How does an antibody grip a surface crowded with charged side chains? Each charge is already well served by water, so a binder must offer a partner or cover enough nonpolar surface to pay for displacing that water. Here the target is an archaeal DUF424 domain-containing protein, and the binder is an antibody Fv. All structures and outcomes below are model predictions, untested by experiment.

Target: MPAPSPKWRRMDHKGFSVRTAAFQGRVLVNICDEELVGKVVEEGKLKVHLSKEFYSGEVVEKGEALRLIRTCSVVNLAGERSVSLAVENEIGTPEAIREIEDVPFLMIYKFSG

Starting binder: VH: QVQLQQSDAELVKPGASVKISCKASGYNFTKLKQHWVKQKPEQGLEWIGYIYPENDKTKYNEKFKGKATLTADKSSSTAYMQLNSLTSEDSAVYFCKMRIIGYWGQGTTLTVSS VL: DIVMTQSQKFMSTSLGNRVSVTCKASQNVGSSLAWFQQKPGQSPKTLIYSADERKSGVPDRFTGSGSGTDFTLTINNVQSEDLAEYFCQQYNKYPHTFGGGTKLEIK

A model of the two together, with the target as the first chain:
């Protein structure tokens, strides 16, 4: 099957880049503000690639991003819009947020047994 | 819940120094930048700089280099701003602020009076 | 430095009206733009981030729009509690810079 047409990518507002993966026997979702994909951020010796391998995927609207944040076992969020979407909906904790070059990151683990 | 509690208002004489504190709770103090903003009546807001407490990295607005010194105490989750060689132009309300869309402290009024 | 210009320093309106506060950046800031409300004697409160994202708890009569250099905060159905000063801020590049503010008065 060919890749889906990117016509929905011409939406009037910014979307979220979403990629799911398996991680330690769980479903992990990486969600990144669409505008940050491909960016590299650094702090000291730490270098974080917002790379296409981990963050580039289907671009979705806010509603679908929030659904994935609610339902996936492990959620990695990169960017102000992605992190705020989770925290403002009371998913994850502000105490777990960290910044690297003004890009906030939040990892949410949901243990259900 | 996230809180930024600033020290009390200060009345000081020209030429003195002052150190304003901002105690943080409810967030990861060491891993987030702590920003400082100056507000004068009728003149709006000016960004002073930030400190990143994990490694004490600072960045200053060029306008405030030499005027302001930013420090942090990780053990008490408290950020500090020292203002030196005070003049009447330094009279303002000073805010600490966590992140761009985060929370603002309540402000600390500094009055420099001869 | 990126200069942020709010061309109207004062605006006066009546309850229920619609007002628009404008903010212009001297260079492209993408969507890295926030709007703050400051009531007399209070700290600023974040209304909008990322140009058009309303912060949780902010009434939906507040909307943000624009990108690049031209931004607008629109207040629909103005209420008495909207008496405040409104500031834009760009956070695309350091130093972060603020607009000069727009004071909204309600007749």
């Amino acid at each position: 099957m060919p890749a889906p047409s990117p016509k929905w990518r011409r939406m009037d507002h910014k979307g979220f880049s979403v990629r799911t993966a398996a991680f330690q026997g769980r479903v992990l979702v990486n969600i990144c503000d669409e505008e940050l994909v491909g960016k590299v951020v650094e702090e000291g010796k730490l270098k974080v690639h917002l790379s296409k391998e981990f963050y580039s995927g289907e671009v979705v609207e806010k509603g679908e991003a929030l659904r994935l944040i609610r339902t996936c076992s492990v959620v990695n969020l990169a960017g102000e819009r992605s992190v705020s979407l989770a925290v403002e909906n009371e998913i994850g904790t502000p105490e777990a947020i960290r910044e690297i070059e003004d890009v906030p990151f939040l990892m949410i683990y949901k243990f259900s047994g | 819940q996230v809180q930024l509690q600033q020290s009390d208002a200060e009345l000081v004489k020209p030429g003195a120094s002052v150190k304003i504190s901002c105690k943080a709770s409810g967030y990861n103090f060491t891993k987030l930048k702590q920003h400082w903003v100056k507000q004068k009546p009728e003149q709006g807001l000016e960004w002073i700089g930030y400190i990143y407490p994990e490694n004490d990295k600072t960045k200053y607005n060029e306008k405030f280099k030499g005027k302001a010194t930013l420090t942090a105490d990780k053990s008490s989750s408290t950020a500090y701003m020292q203002l030196n060689s005070l003049t009447s132009e330094d009279s303002a309300v000073y805010f600490c602020k966590m992140r761009i869309i985060g929370y603002w402290g309540q402000g600390t009024t500094l009055t420099v009076s001869s | 430095d990126i200069v942020m210009t709010q061309s109207q320093k004062f605006m006066s309106t009546s309850l229920g009206n619609r007002v628009s506060v404008t903010c212009k950046a001297s260079q492209n800031v993408g969507s890295s733009l926030a709007w703050f409300q400051q009531k007399p004697g209070q700290s600023p409160k974040t209304l909008i981030y990322s140009a058009d994202e309303r912060k949780s708890g902010v009434p939906d009569r507040f909307t943000g729009s624009g990108s690049g250099t031209d931004f607008t905060l629109t207040i629909n159905n103005v209420q008495s509690e909207d008496l405040a000063e409104y500031f834009c801020q760009q956070y695309n590049k350091y130093p972060h810079t603020f607009g000069g503010g727009t004071k909204l008065e309600i007749k």

Numbering runs sequentially along each chain. Binder residues are marked heavy or light, and unmarked residues belong to the target. Each mutant is made from, and compared with, the best design so far, called the incumbent.

Is heavy G26→R a stronger binder, a weaker one, or no change? No change is predicted, so the starting design stays. In CDR-H1, glycine only grazes P94 and E95, whereas arginine lies against E95 and forms a salt bridge with it. Heavy E54 meanwhile loses its bridge to R98, which may cancel the gain.

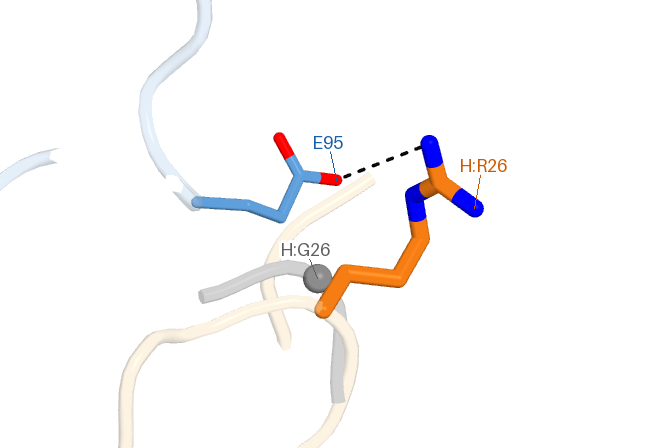
Heavy G26→R beside E95, with the old side chain gray, the new one orange and target residues blue. Throughout, dashed lines are the polar contacts of just the one model drawn; only those that persist from model to model count as bonds in the text.

Is heavy N55→Y/light K55→R deleterious to binding? No, it is predicted to be advantageous, and becomes the incumbent. In CDR-H2, asparagine hardly reaches E43, but tyrosine covers E43 and G44 and hydrogen-bonds to R98. In CDR-L2, arginine turns lysine's glancing contact with E88 into a salt bridge. Heavy K33 and heavy K57 also gain bridges to E43. Better pairing of the target's acids plausibly helps, though neither swap can claim sole credit.

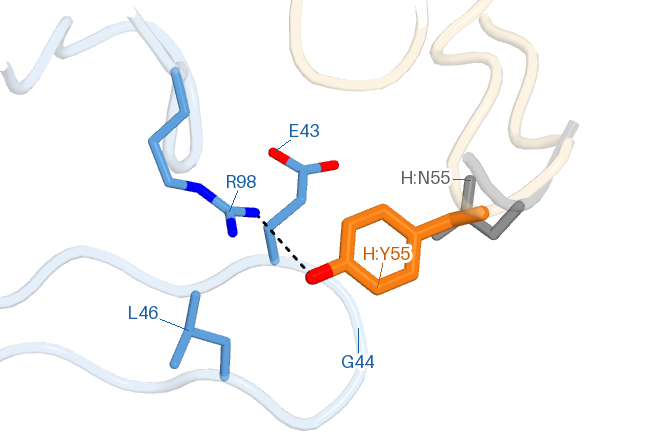
Heavy N55→Y with E43, G44, L46 and R98.

Does heavy Y52→R/light R55→F bind better or worse than the incumbent? Far worse, by prediction. The CDR-H2 arginine bridges to E43 but replaces tyrosine's hydrogen bond to R98 with a nearby like charge. Phenylalanine cannot keep the light chain's bridge to E88, and heavy Y55 and heavy K57 lose contacts too. Repulsion and lost pairing could both contribute.

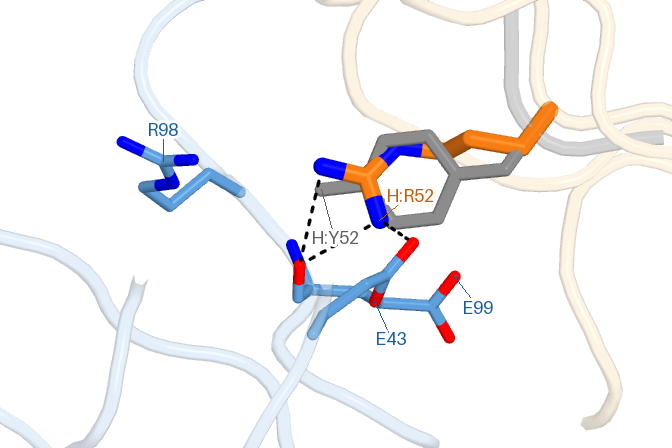
Heavy Y52→R with E43, R98 and E99.

How does heavy L32→I/heavy Y52→F change binding? It boosts predicted binding, and both swaps are carried forward. Isoleucine in CDR-H1 rests against I97, R98 and E99, just as leucine does. Phenylalanine stays against E43 but, lacking a hydroxyl, gives up the hydrogen bonds to R98 and the E99 backbone. The contacts do not explain the gain.

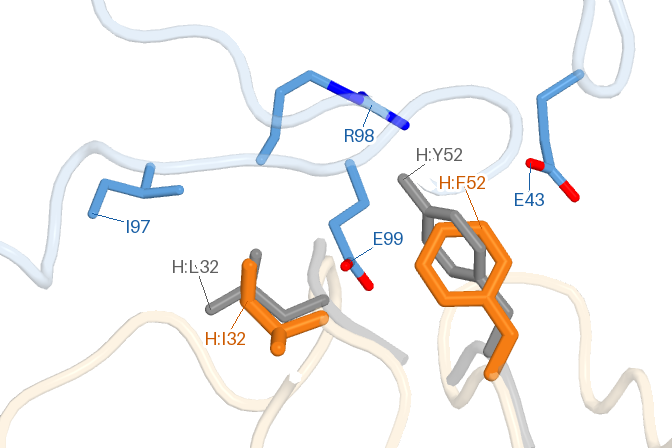
Heavy L32→I/heavy Y52→F with E43, I97, R98 and E99.

Does light S32→K reduce affinity for the target? No, predicted affinity seems steady, and the incumbent stays. Neither residue makes lasting contact from this CDR-L1 position, so the added charge apparently finds no partner.

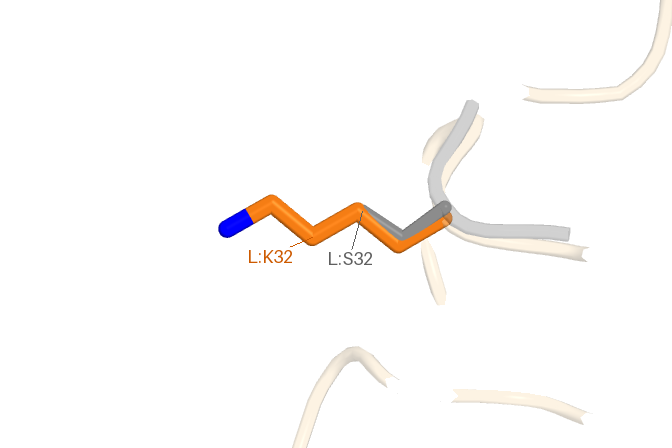
Light S32→K, with no target residue near enough to draw.

Where does heavy K31→E/heavy K33→N fall: stronger, weaker or unchanged? Much weaker, the model predicts. In CDR-H1, glutamate replaces a like-charge encounter with R98 by a salt bridge, although heavy E54 loses its own bridge there. Asparagine keeps the backbone bond to E99 and hydrogen-bonds to D102, but forfeits lysine's bridges to E43 and D102. Removing the charge between those acids is a likely cost.

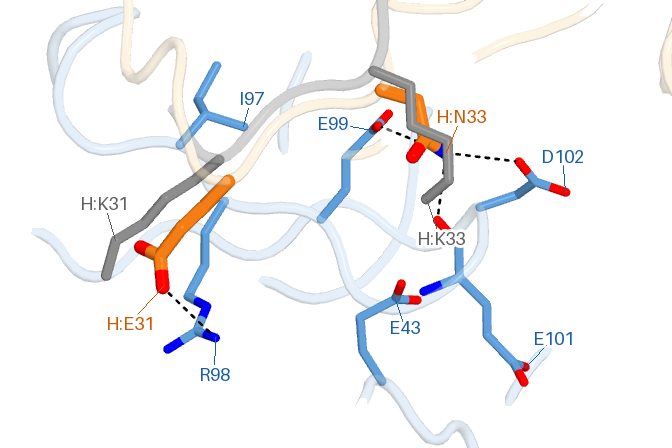
Heavy K31→E/heavy K33→N with E43, I97, R98, E99, E101 and D102.

Is heavy I101→L harmful to binding? No, it brings a large predicted gain and becomes the incumbent. In CDR-H3, isoleucine sits against charged E80, whereas leucine nestles among S84, V87, P94 and I97. Nearby, heavy I100 gains contact with E99, and heavy R99 bonds to the D102 backbone. The two isomers differ only in branching, which suggests that shape lets leucine settle into this largely nonpolar patch.

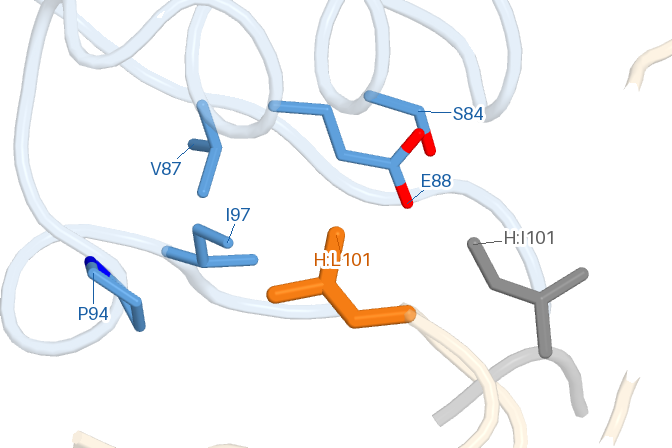
Heavy I101→L with S84, V87, E88, P94 and I97, the old binder overlaid on the new pose.

Does heavy Y55→S leave binding better or worse? Neither; computed binding looks about equal, and tyrosine stays. Serine abandons the ring's contact with E43 and G44 and the hydrogen bond to the E43 backbone, while heavy K57 loses its bridge to E43. These contacts appear dispensable in the present design.

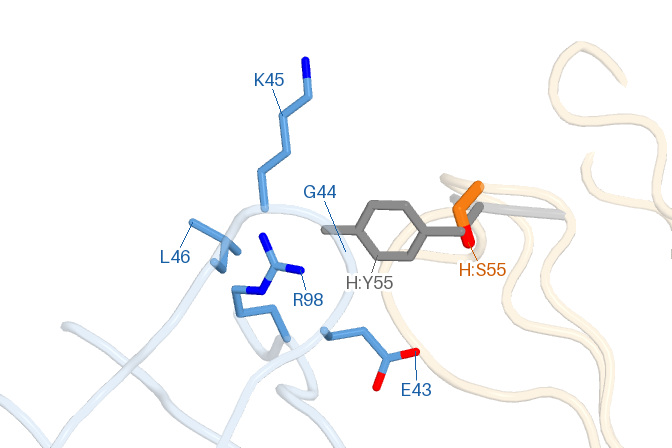
Heavy Y55→S with E43, G44, K45, L46 and R98.

What does heavy K31→T do to binding? It leaves predicted binding as is, and is not kept. Threonine removes the like charge beside R98 and hydrogen-bonds to the I97 backbone. Both residues lean on R98 and pair backbone to backbone with E99, which may matter more than side-chain charge.

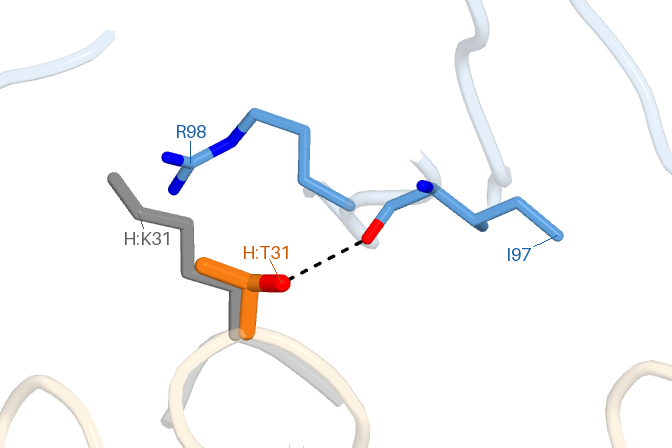
Heavy K31→T with I97 and R98.

Does heavy K33→L/light Y49→N lower affinity? Yes, predicted affinity drops sharply. Leucine stays against E99 but loses the bridges to E43 and D102 and a hydrogen bond to the E101 backbone. In the light framework, asparagine touches and hydrogen-bonds to E80, whereas tyrosine spans E80, R81 and S84. New light-chain contacts with K14 do not compensate. Suspicion again falls on losing heavy K33, though the missing ring may share the blame.

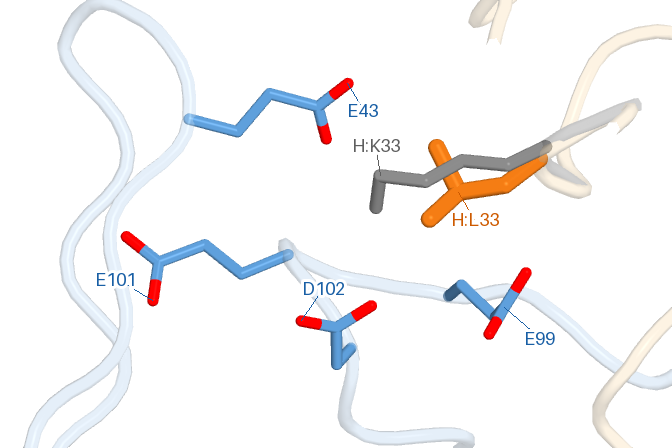
Heavy K33→L with E43, E99, E101 and D102.

Should light D52→G/light R55→Y be sorted as stronger, weaker or no change? Weaker, in the prediction, so the incumbent stays. In CDR-L2, glycine gives up only a faint contact with H13. Tyrosine hydrogen-bonds to E80 but surrenders arginine's bond to S84 and bridge to E88, while heavy L101 slips off I97. As with phenylalanine earlier, a neutral ring seems a poor substitute beside E88, though neither swap is tested alone.

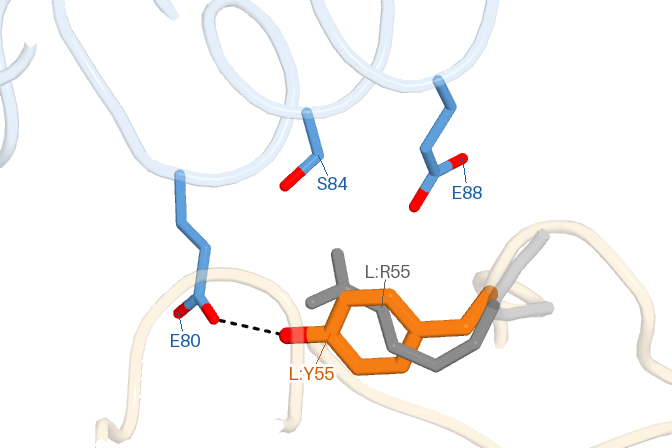
Light R55→Y with E80, S84 and E88.

Is heavy K31→R/light R54→I deleterious? No, it is predicted to be neutral, and is not adopted. The heavy-chain arginine keeps lysine's contacts, including the like charge near R98. In CDR-L2, both old and new residues merely brush E88. Light E53 gains a bridge to R81, with no evident benefit.

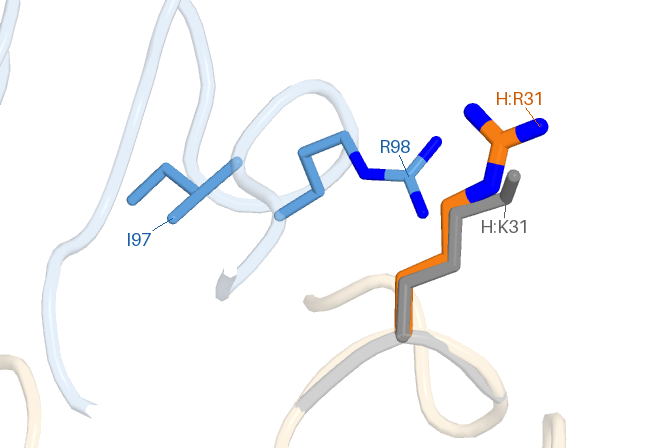
Heavy K31→R with I97 and R98.

Is binding better or worse with light S31→T? It is modelled as about equal, so serine stays. Both small hydroxyl side chains only skim K14 from CDR-L1, leaving the extra methyl little to do.

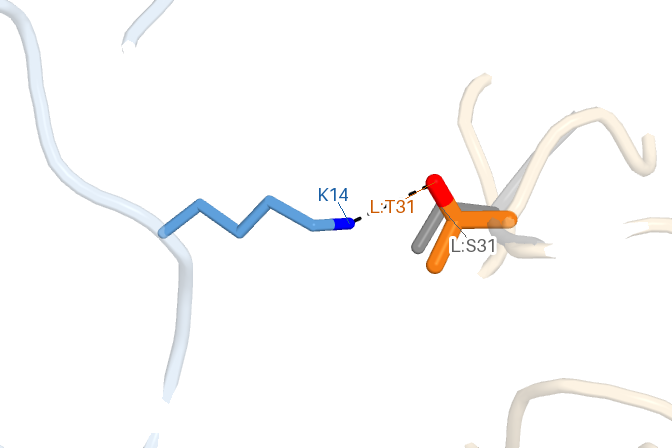
Light S31→T beside K14.

How does heavy Y55→Q affect binding? Predicted binding holds level, and the incumbent remains. Glutamine keeps the contact with E43 and the bond to its backbone, but lets go of G44. Together with the serine result, this suggests the position needs no ring.

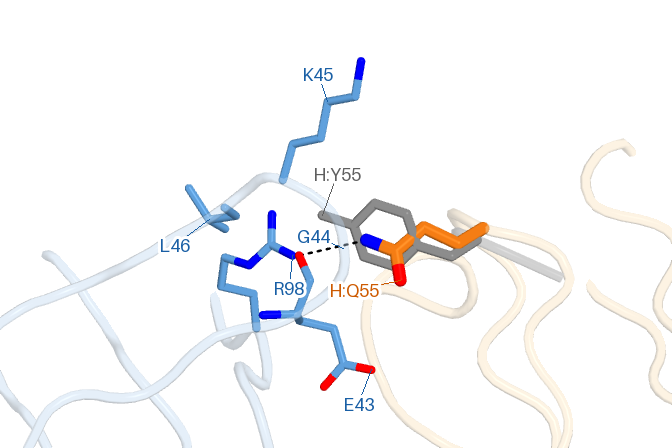
Heavy Y55→Q with E43, G44, K45, L46 and R98.

Does heavy I100→V reduce affinity? Yes, predicted affinity falls steeply. Isoleucine in CDR-H3 fits against E99 and P104, while valine, one carbon shorter, only grazes D102. Heavy R99 loses its bond to the D102 backbone, and heavy L101 shifts from S84 toward E80. The longer side chain may therefore hold the whole loop in place.

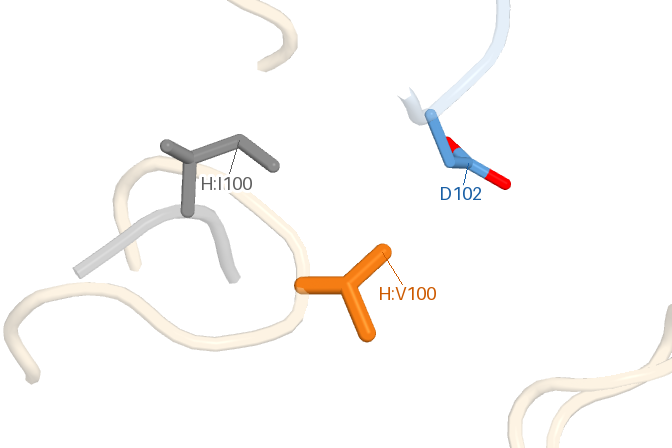
Heavy I100→V near D102, the old binder overlaid on the new pose.

Is heavy R99→V/heavy L101→M stronger, weaker or no change? No change is predicted, and the incumbent stands. Valine drops arginine's bridge to E80 and its bond to the D102 backbone. Methionine retains P94 and I97 but leaves S84 and V87. New light-chain contacts with K14 may offset these CDR-H3 losses.

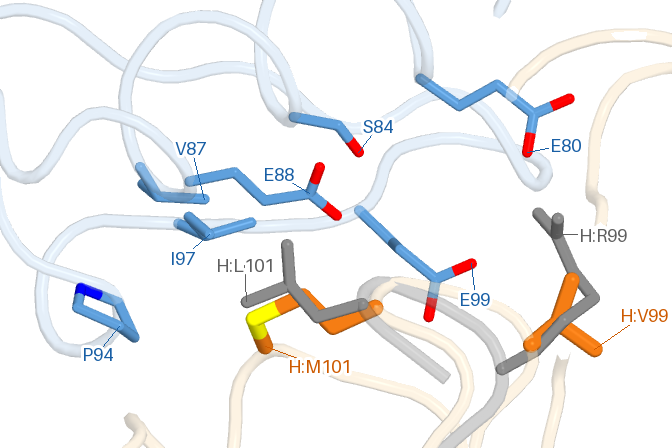
Heavy R99→V/heavy L101→M with E80, S84, V87, E88, P94, I97 and E99.

The best design overall carries heavy L32→I/heavy Y52→F/heavy N55→Y/heavy I101→L/light K55→R. It is predicted to bind far better than the start, with a confidently modelled interface.

Final binder: VH: QVQLQQSDAELVKPGASVKISCKASGYNFTKIKQHWVKQKPEQGLEWIGYIFPEYDKTKYNEKFKGKATLTADKSSSTAYMQLNSLTSEDSAVYFCKMRILGYWGQGTTLTVSS VL: DIVMTQSQKFMSTSLGNRVSVTCKASQNVGSSLAWFQQKPGQSPKTLIYSADERRSGVPDRFTGSGSGTDFTLTINNVQSEDLAEYFCQQYNKYPHTFGGGTKLEIK

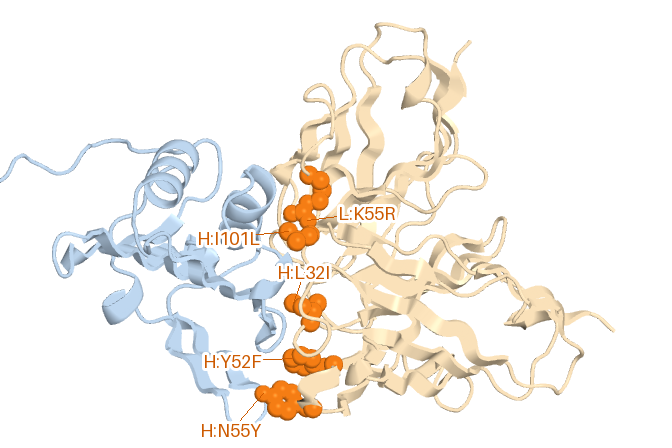
The final complex, with the target pale blue, the binder pale orange and side chains changed from the start as orange spheres.

What does this target want from a binder? The predictions favor well-fitted nonpolar side chains in CDR-H3: isoleucine at heavy 100 against E99 and P104, and leucine at heavy 101 against S84, V87, P94 and I97. Single swaps support both. Paired swaps point to lysine at heavy 33 between E43 and D102, arginine at light 55 facing E88, isoleucine at heavy 32 together with phenylalanine at heavy 52, and possibly tyrosine at light 49.

Heavy 26 and 55 and light 31 and 32 tolerate the swaps tried, and heavy 31 accepts threonine or arginine. An extra salt bridge alone does not guarantee a predicted gain. The predictions argue against shortening heavy I100, returning heavy 101 to isoleucine, neutralizing heavy K33 or light R55, and placing a positive charge at heavy 52 beside R98.